The target is an LSM domain-containing protein from Chlamydomonas.

Target sequence: MDSINAVKKLLYRHLKVTLTDGRTVYGDFLSVDVQGAIVIGNAHEEVLTSSGNVEKRNMGMVLVPKSFQKKVELQGTLEEKLRLAAAVS

Starting nanobody binder, numbered sequentially along the chain: QVQLQESGGGLVQAGGSLRLSCAASGSTSGINVMGWYRQAPGKQRELVAAIFRDGSAYYANSVKGRFTISRDNAANTVYLQMNSLKPEDTAVYYCNVLKRSEGELGKNYWGQGTQVTVSS

Structure prediction before any mutation:
């Protein structure tokens, strides 16, 4: 599975994961399994309060099943993203 | 419901070793990650080590080379071998499992904790 080896080069990178219910989880990429579930460490979510402010809620280690993942994005500088894209191609 | 029982904590001299065990019981199907956290007085709980179903492991930098995590999937038991212990390792150690739930975030289950005290 060439794609699994390429994805492992992203381990410990900071992720932004959008859930199918609209929530967003940020944290470090710790693991992915063959079913596509990911484990995120030092995770937090950002919640928009009724006053319009964004509040961080710490979540620790989080498992996101593939079925709950709407979008998964690497967080980093443009240079870091380009270097990683070249490495997985 | 998953119940977790830790054992193996105690008092040990610096440089010594301890082995923690944690057995999971109840609805254990779907357990994906087993691991250990620790919390020292006045500090936040921190991830020490985790082991995934494929046997791969994560270690905090502060314990790499000294601690080894392992699991017995048939027994639903996770172990933490702690060698070369330092006073800074003194904390309550908590067993944690992360169980898969489709269509939602996985469920965390926690043990009650076992005290590890390392004297200088």
């Amino acid at each position: 599975m060439d794609s699994i080896n390429a994805v492992k080069k992203l381990l410990y990178r900071h992720l932004k994961v959008t859930l199918t219910d609209g929530r967003t989880v940020y944290g470090d990429f710790l693991s992915v399994d063959v079913q596509g579930a990911i484990v995120i460490g030092n995770a937090h979510e950002e919640v928009l309060t009724s006053s319009g402010n964004v509040e961080k809620r710490n979540m620790g280690m989080v498992l996101v099943p593939k079925s709950f993942q709407k979008k998964v994005e690497l967080q980093g500088t443009l240079e870091e993203k380009l270097r990683l894209a070249a490495a997985v191609s | 419901q998953v119940q977790l029982q830790e054992s193996g904590g105690g008092l040990v001299q610096a440089g010594g070793s301890l082995r923690l065990s944690c057995a999971a019981s109840g609805s254990t199907s779907g357990i994906n990650v087993m691991g250990w956290y620790r919390q020292a007085p006045g500090k936040q709980r921190e991830l020490v080590a985790a082991i995934f179903r494929d046997g791969s492991a994560y270690y905090a930098n502060s314990v790499k080379g000294r601690f080894t995590i392992s699991r017995d999937n048939a027994a639903n038991t996770v172990y933490l071998q702690m060698n070369s212990l330092k006073p800074e390792d003194t904390a309550v150690y908590y067993c944690n499992v992360l169980k898969r739930s489709e269509g939602e975030l996985g469920k965390n289950y926690w043990g009650q904790g076992t005290q590890v005290t390392v004297s200088s």

All structures and binding changes described here are computational predictions, not experimental observations.

## Candidate 1: positions 32 and 104

When arginine in place of Asn32 and serine in place of Glu104 are introduced into the binder, the predicted complex is tighter. In CDR1, Arg32 keeps asparagine's packing against target Leu63 and adds a salt bridge to target Asp33. Residue 104, in CDR3, only grazes the target in either form.

Framework Tyr37 gains hydrogen bonds to the target backbone at Asn42 and Gly60, and the backbone hydrogen bond with target Leu63 passes from binder Gly106 to Leu105. The charge pairing plausibly helps, but neither edit is tested alone. This candidate becomes the parent sequence.

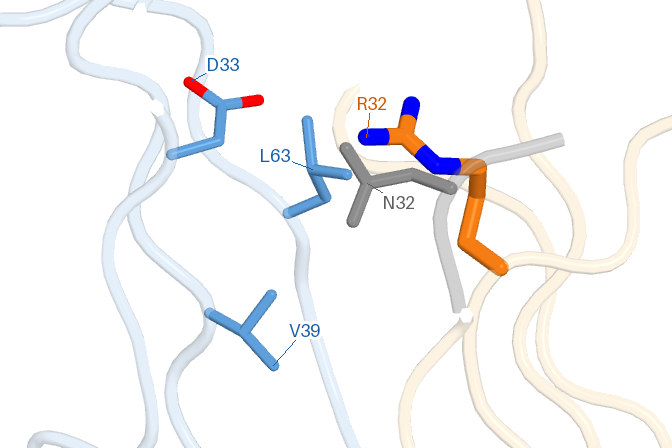
Arginine in place of Asn32, near target Asp33, Val39 and Leu63, with the old side chain gray, the new one orange and target residues blue. Throughout, dashed lines are the polar contacts of just the one model drawn; the text counts only contacts that most of the models share.

## Candidate 2: position 104

The binder is altered by glycine in place of Ser104, and its modelled grip stays about the same. Both residues merely brush target Leu63, Pro65 and Phe68, suggesting that the serine side chain contributes little. The parent sequence keeps Ser104.

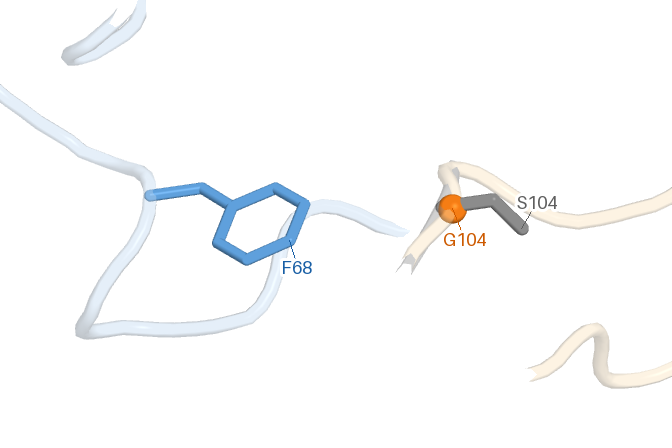
Glycine in place of Ser104, with target Phe68.

## Candidate 3: positions 52 and 108

Bearing serine in place of Phe52 and threonine in place of Asn108, the binder is predicted to bind much less strongly. In CDR2, the phenylalanine ring covers target Leu30, Ser31 and Val39, whereas the small, polar serine scarcely reaches Ser31. In CDR3, Thr108 keeps asparagine's hydrogen bond to the backbone of target Met61, but loses the packing on that residue and the bond to the Met59 backbone. The Leu63 backbone bond also returns to binder Gly106. Either edit could account for the loss, and neither is kept.

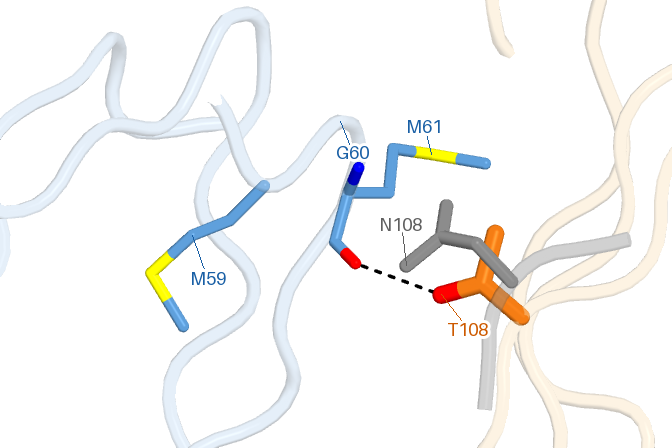
Threonine in place of Asn108, with target Met59, Gly60 and Met61.

## Candidate 4: position 98

Tyrosine in place of Leu98, compared with the parent sequence, is predicted to reduce affinity. Both CDR3 side chains pack against target Met61, Val62 and Leu63. Tyrosine adds a hydrogen bond to the Leu63 backbone, but binder Leu105 loses its own bond there. The larger ring may disturb the pairing of the backbones, so a new hydrogen bond need not be a net gain. Leu98 stays.

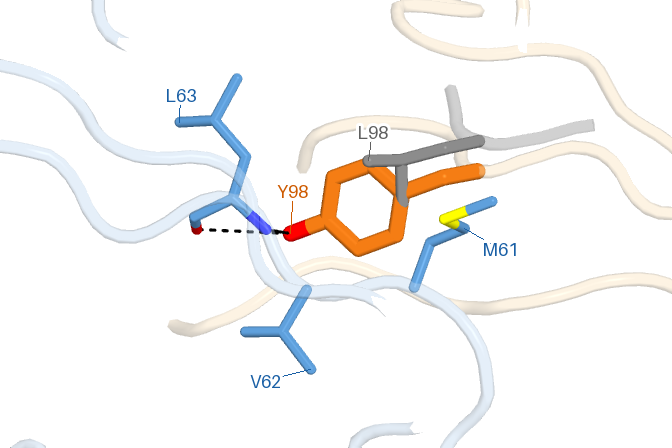
Tyrosine in place of Leu98, with target Met61, Val62 and Leu63.

## Candidate 5: position 33

When phenylalanine in place of Val33 is introduced, the computed complex is far weaker. The CDR1 valine rests against target Val39 and Met61. With phenylalanine, the binder cannot be placed reliably, so the new contacts are unknown. The likely explanation is a space too small for a ring, and Val33 is retained.

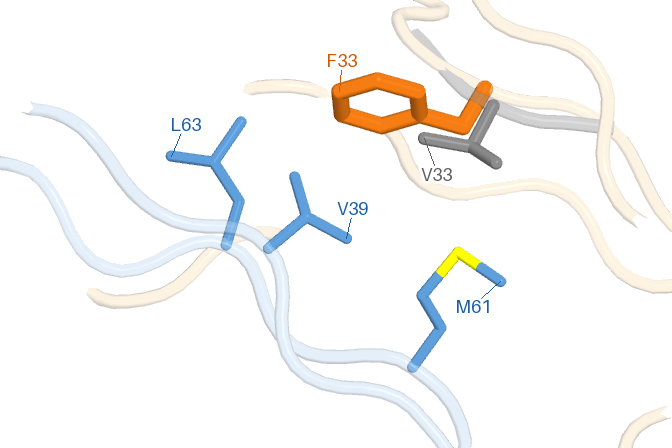
Phenylalanine in place of Val33, with target Val39, Met61 and Leu63.

## Candidate 6: positions 103 and 105

The binder is altered in CDR3 by alanine in place of Gly103 and histidine in place of Leu105. Its predicted grip loosens. Leucine lies against a hydrophobic cluster of target Leu19, Val62, Val64 and Phe68. The more polar histidine keeps the backbone bond with Leu63 but packs only on Met59 and Val62. Ala103 loses glycine's faint contact with Phe68. Leaving the cluster probably costs binding, although the alanine may share responsibility. Both edits are dropped.

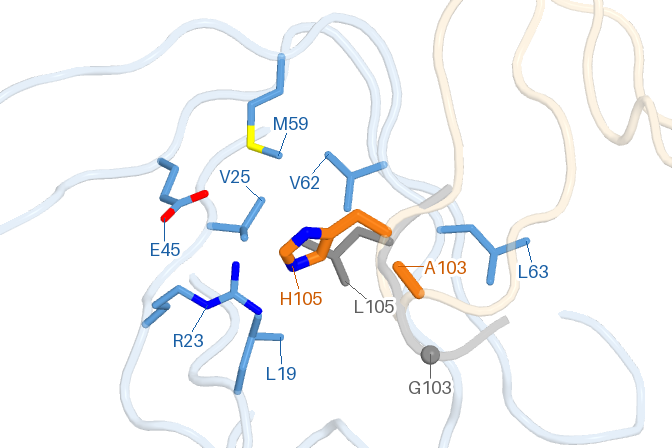
Histidine in place of Leu105 and alanine in place of Gly103, with target residues including Leu19, Met59, Val62 and Leu63.

## Candidate 7: position 57

Bearing proline in place of Ala57, the binder is expected to bind with about the same strength. The CDR2 alanine only skims target Tyr12, and proline makes no lasting contact. This peripheral position appears to tolerate a more rigid backbone without benefiting from it. The parent sequence is unchanged.

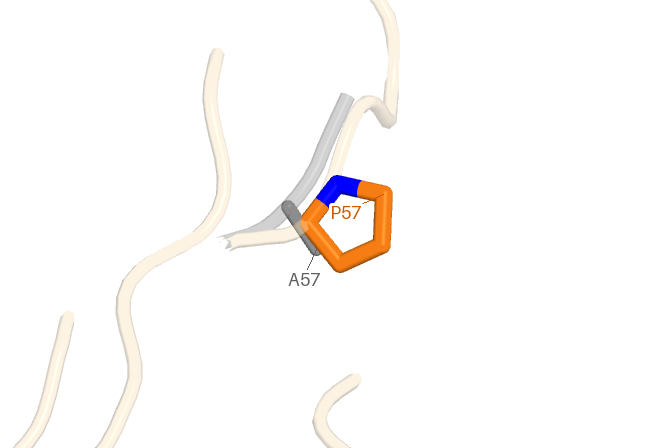
Proline in place of Ala57, with no target residue near enough to draw.

## Candidate 8: position 100

Tryptophan in place of Arg100, compared with the parent sequence, is predicted to enhance affinity. Although this CDR3 arginine bonds to target Gln35 in the starting design, it has no stable partner in the parent. Tryptophan packs against target Leu63 and Pro65, nonpolar side chains that probably suit a broad ring better than a flexible, charged group. The candidate becomes the parent sequence.

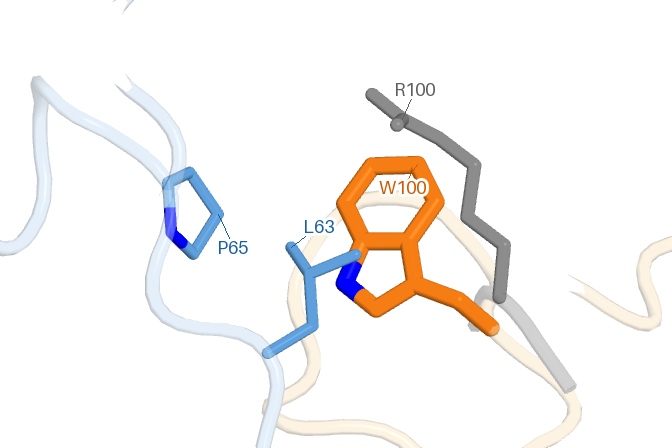
Tryptophan in place of Arg100, with target Leu63 and Pro65.

## Candidate 9: positions 52 and 58

When leucine in place of Phe52 and leucine in place of Tyr58 are introduced into CDR2, the modelled complex is weaker. Leu58 still packs on target Leu30, as tyrosine does. Leu52, however, gives up the packing on target Leu30, Ser31 and Val39, leaving only a light touch on Ser31. As with serine, this suggests that position 52 needs the reach of a ring, though neither replacement is tested alone. Both aromatic residues stay.

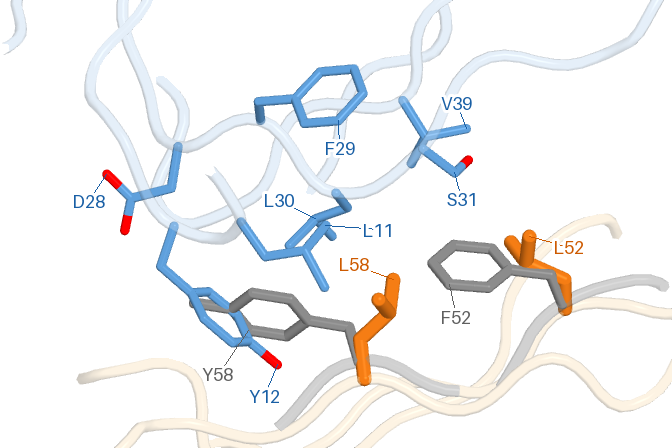
Leucine in place of both Phe52 and Tyr58, with target residues including Tyr12, Leu30, Ser31 and Val39.

## Candidate 10: positions 96 and 98

The binder is altered by phenylalanine in place of Asn96 and tyrosine in place of Leu98. Its computed grip loosens greatly, and no dependable bound arrangement emerges. In the parent, both CDR3 residues pack on target Met61, so two rings may overcrowd it. Tyr98 is already unfavorable alone in an earlier parent, which leaves the share of Phe96 uncertain. Neither edit is kept.

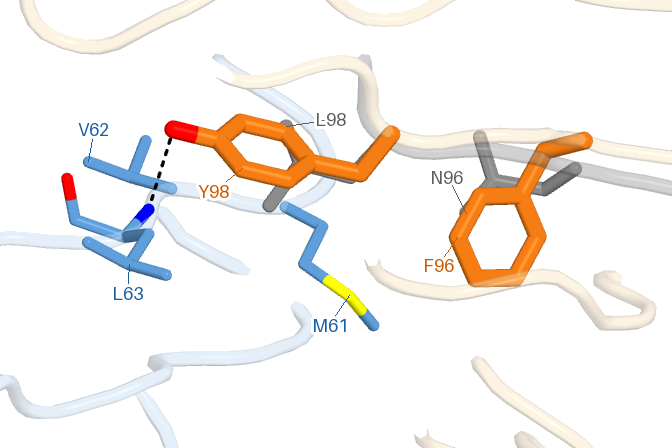
Phenylalanine in place of Asn96 and tyrosine in place of Leu98, with target Met61, Val62 and Leu63.

## Candidate 11: position 103

Bearing serine in place of Gly103, the binder is predicted to bind less strongly. The residue's slight contact moves from target Phe68 to Arg23, while binder Leu105 gains packing on Arg23 and loses it on Val64. Glycine permits backbone angles that other residues resist, and may thereby help seat Leu105. That reading also fits the earlier candidate containing Ala103. Gly103 is retained.

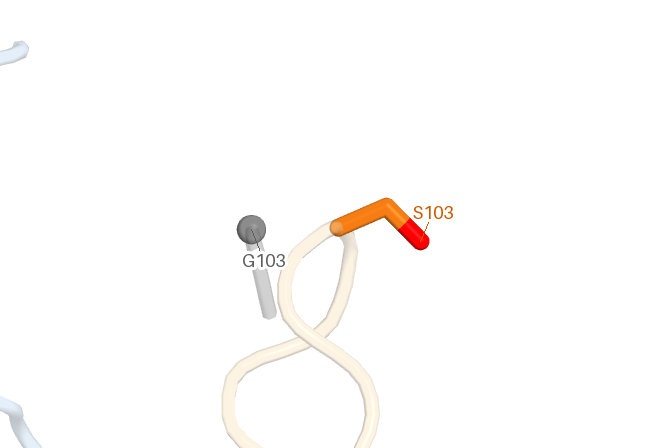
Serine in place of Gly103, with the old binder overlaid on the new pose and no target residue near enough to draw.

## Candidate 12: position 96

Valine in place of Asn96, compared with the parent sequence, is predicted to enhance affinity. Both residues pack on target Met61, and a compact nonpolar group may suit methionine better than an amide does, without the bulk of phenylalanine. The contacts alone do not explain the gain: binder Tyr37 loses packing on target Asn42, and binder Asn108 loses packing on Gly60 and its bond to the Met59 backbone. This candidate becomes the parent sequence.

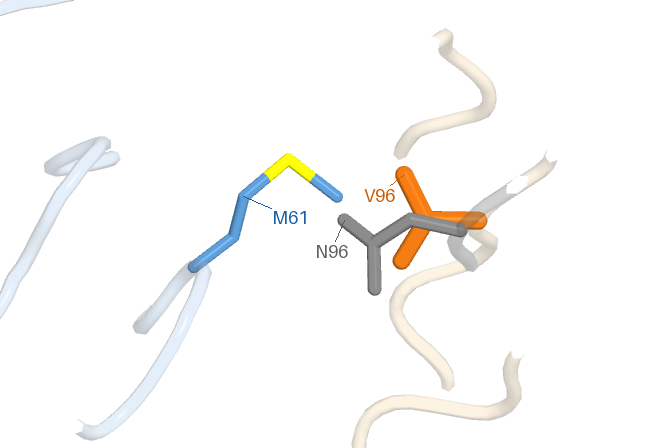
Valine in place of Asn96, with target Met61.

## Candidate 13: positions 58 and 108

When asparagine in place of Tyr58 and isoleucine in place of Asn108 are introduced, the predicted complex is much weaker. Asn58 keeps the packing on target Leu30 and adds a hydrogen bond to its backbone. Ile108 still packs on target Met61, but its hydrocarbon side chain cannot make asparagine's bond to that backbone. Binder Val96 also leaves Met61, and the Leu63 backbone bond shifts to binder Gly106. These losses may outweigh the new bond, but the edits cannot be judged separately. Both are dropped.

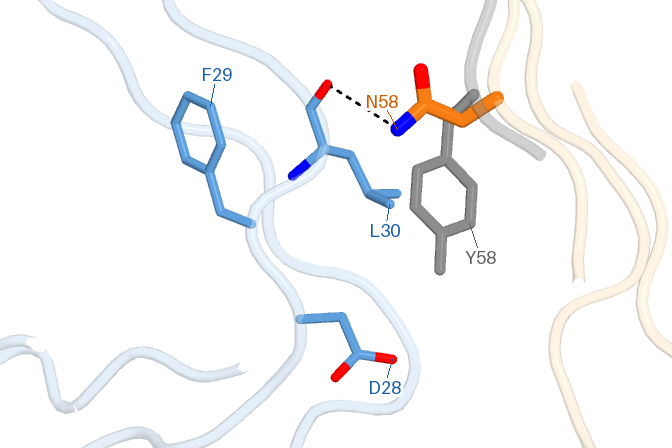
Asparagine in place of Tyr58, with target Asp28, Phe29 and Leu30.

## Candidate 14: position 98

The binder is altered by isoleucine in place of Leu98, and its modelled grip loosens sharply. The isomers both pack on target Met61, Val62 and Leu63. Yet binder Asn108 stops packing on Met61, and the Leu63 backbone bond again moves from Leu105 to Gly106. Isoleucine branches closer to the backbone, which may nudge CDR3 out of position. Together with the tyrosine result, this suggests that shape matters here as well as hydrophobicity. Leu98 stays.

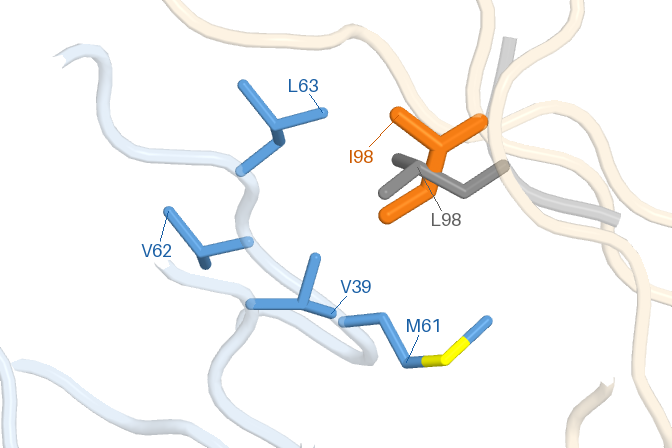
Isoleucine in place of Leu98, with target Val39, Met61, Val62 and Leu63.

## Candidate 15: position 100

Bearing arginine in place of Trp100, the binder is expected to bind far less strongly. This reversal removes the ring's packing on target Leu63 and Pro65. Arginine only brushes target Asp33, Ala37 and Leu63, forming no salt bridge, and binder Leu105 yields its backbone bond to Gly106. The comparison now favors tryptophan in both directions, and Trp100 is kept.

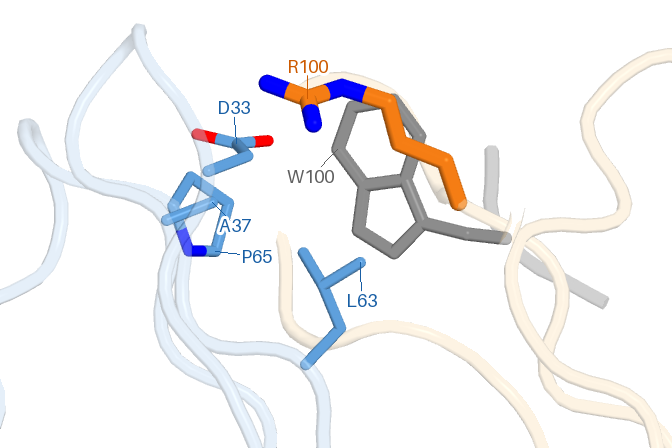
Arginine in place of Trp100, with target Asp33, Ala37, Leu63 and Pro65.

## Candidate 16: position 108

Aspartate in place of Asn108, compared with the parent sequence, is predicted to reduce affinity greatly. Aspartate keeps a hydrogen bond to the backbone of target Met61 but loses the packing, and the Leu63 backbone bond moves to binder Gly106. A negative charge may be costly beside methionine. Threonine and isoleucine also each preserve only one of asparagine's roles at Met61, suggesting that both are needed. Asn108 stays.

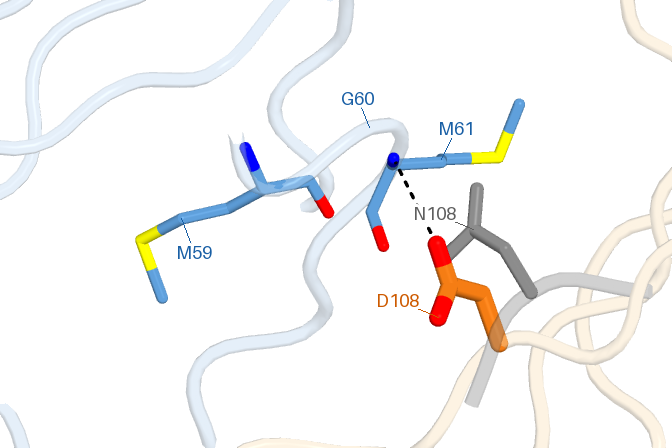
Aspartate in place of Asn108, with target Met59, Gly60 and Met61.

## What the target favors

The best design is candidate 12, which carries Arg32, Val96, Trp100 and Ser104. It is predicted to bind far more strongly than the starting nanobody, with a confidently modelled interface.

Final sequence: QVQLQESGGGLVQAGGSLRLSCAASGSTSGIRVMGWYRQAPGKQRELVAAIFRDGSAYYANSVKGRFTISRDNAANTVYLQMNSLKPEDTAVYYCVVLKWSEGSLGKNYWGQGTQVTVSS

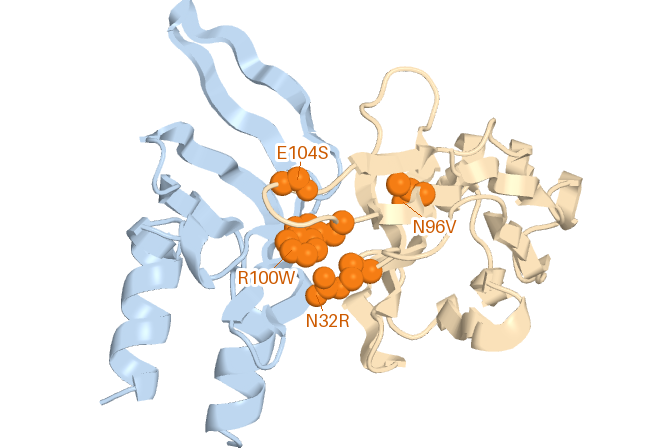
The final complex, with the target pale blue, the binder pale orange and side chains that differ from the start as orange spheres.

The predictions favor close nonpolar packing along target Met61 to Pro65. The binder supplies compact valines at 33 and 96, leucine at 98 and tryptophan at 100, with Leu105 against the Leu19, Val62, Val64 and Phe68 cluster. Aromatic Phe52 and Tyr58 cover target Leu30, though the evidence for them and for Leu105 comes from paired edits.

Among polar features, the favored designs pair binder Arg32 with target Asp33, bond binder Tyr37 and Asn108 to the target backbone, and keep the backbone bond between binder Leu105 and target Leu63. Glycine is preferred at binder position 103, while 57 and 104 tolerate the changes tried. The predictions discourage added bulk at 33 or 98, branching near the backbone at 98, arginine at 100, and replacing the neutral amide at 108.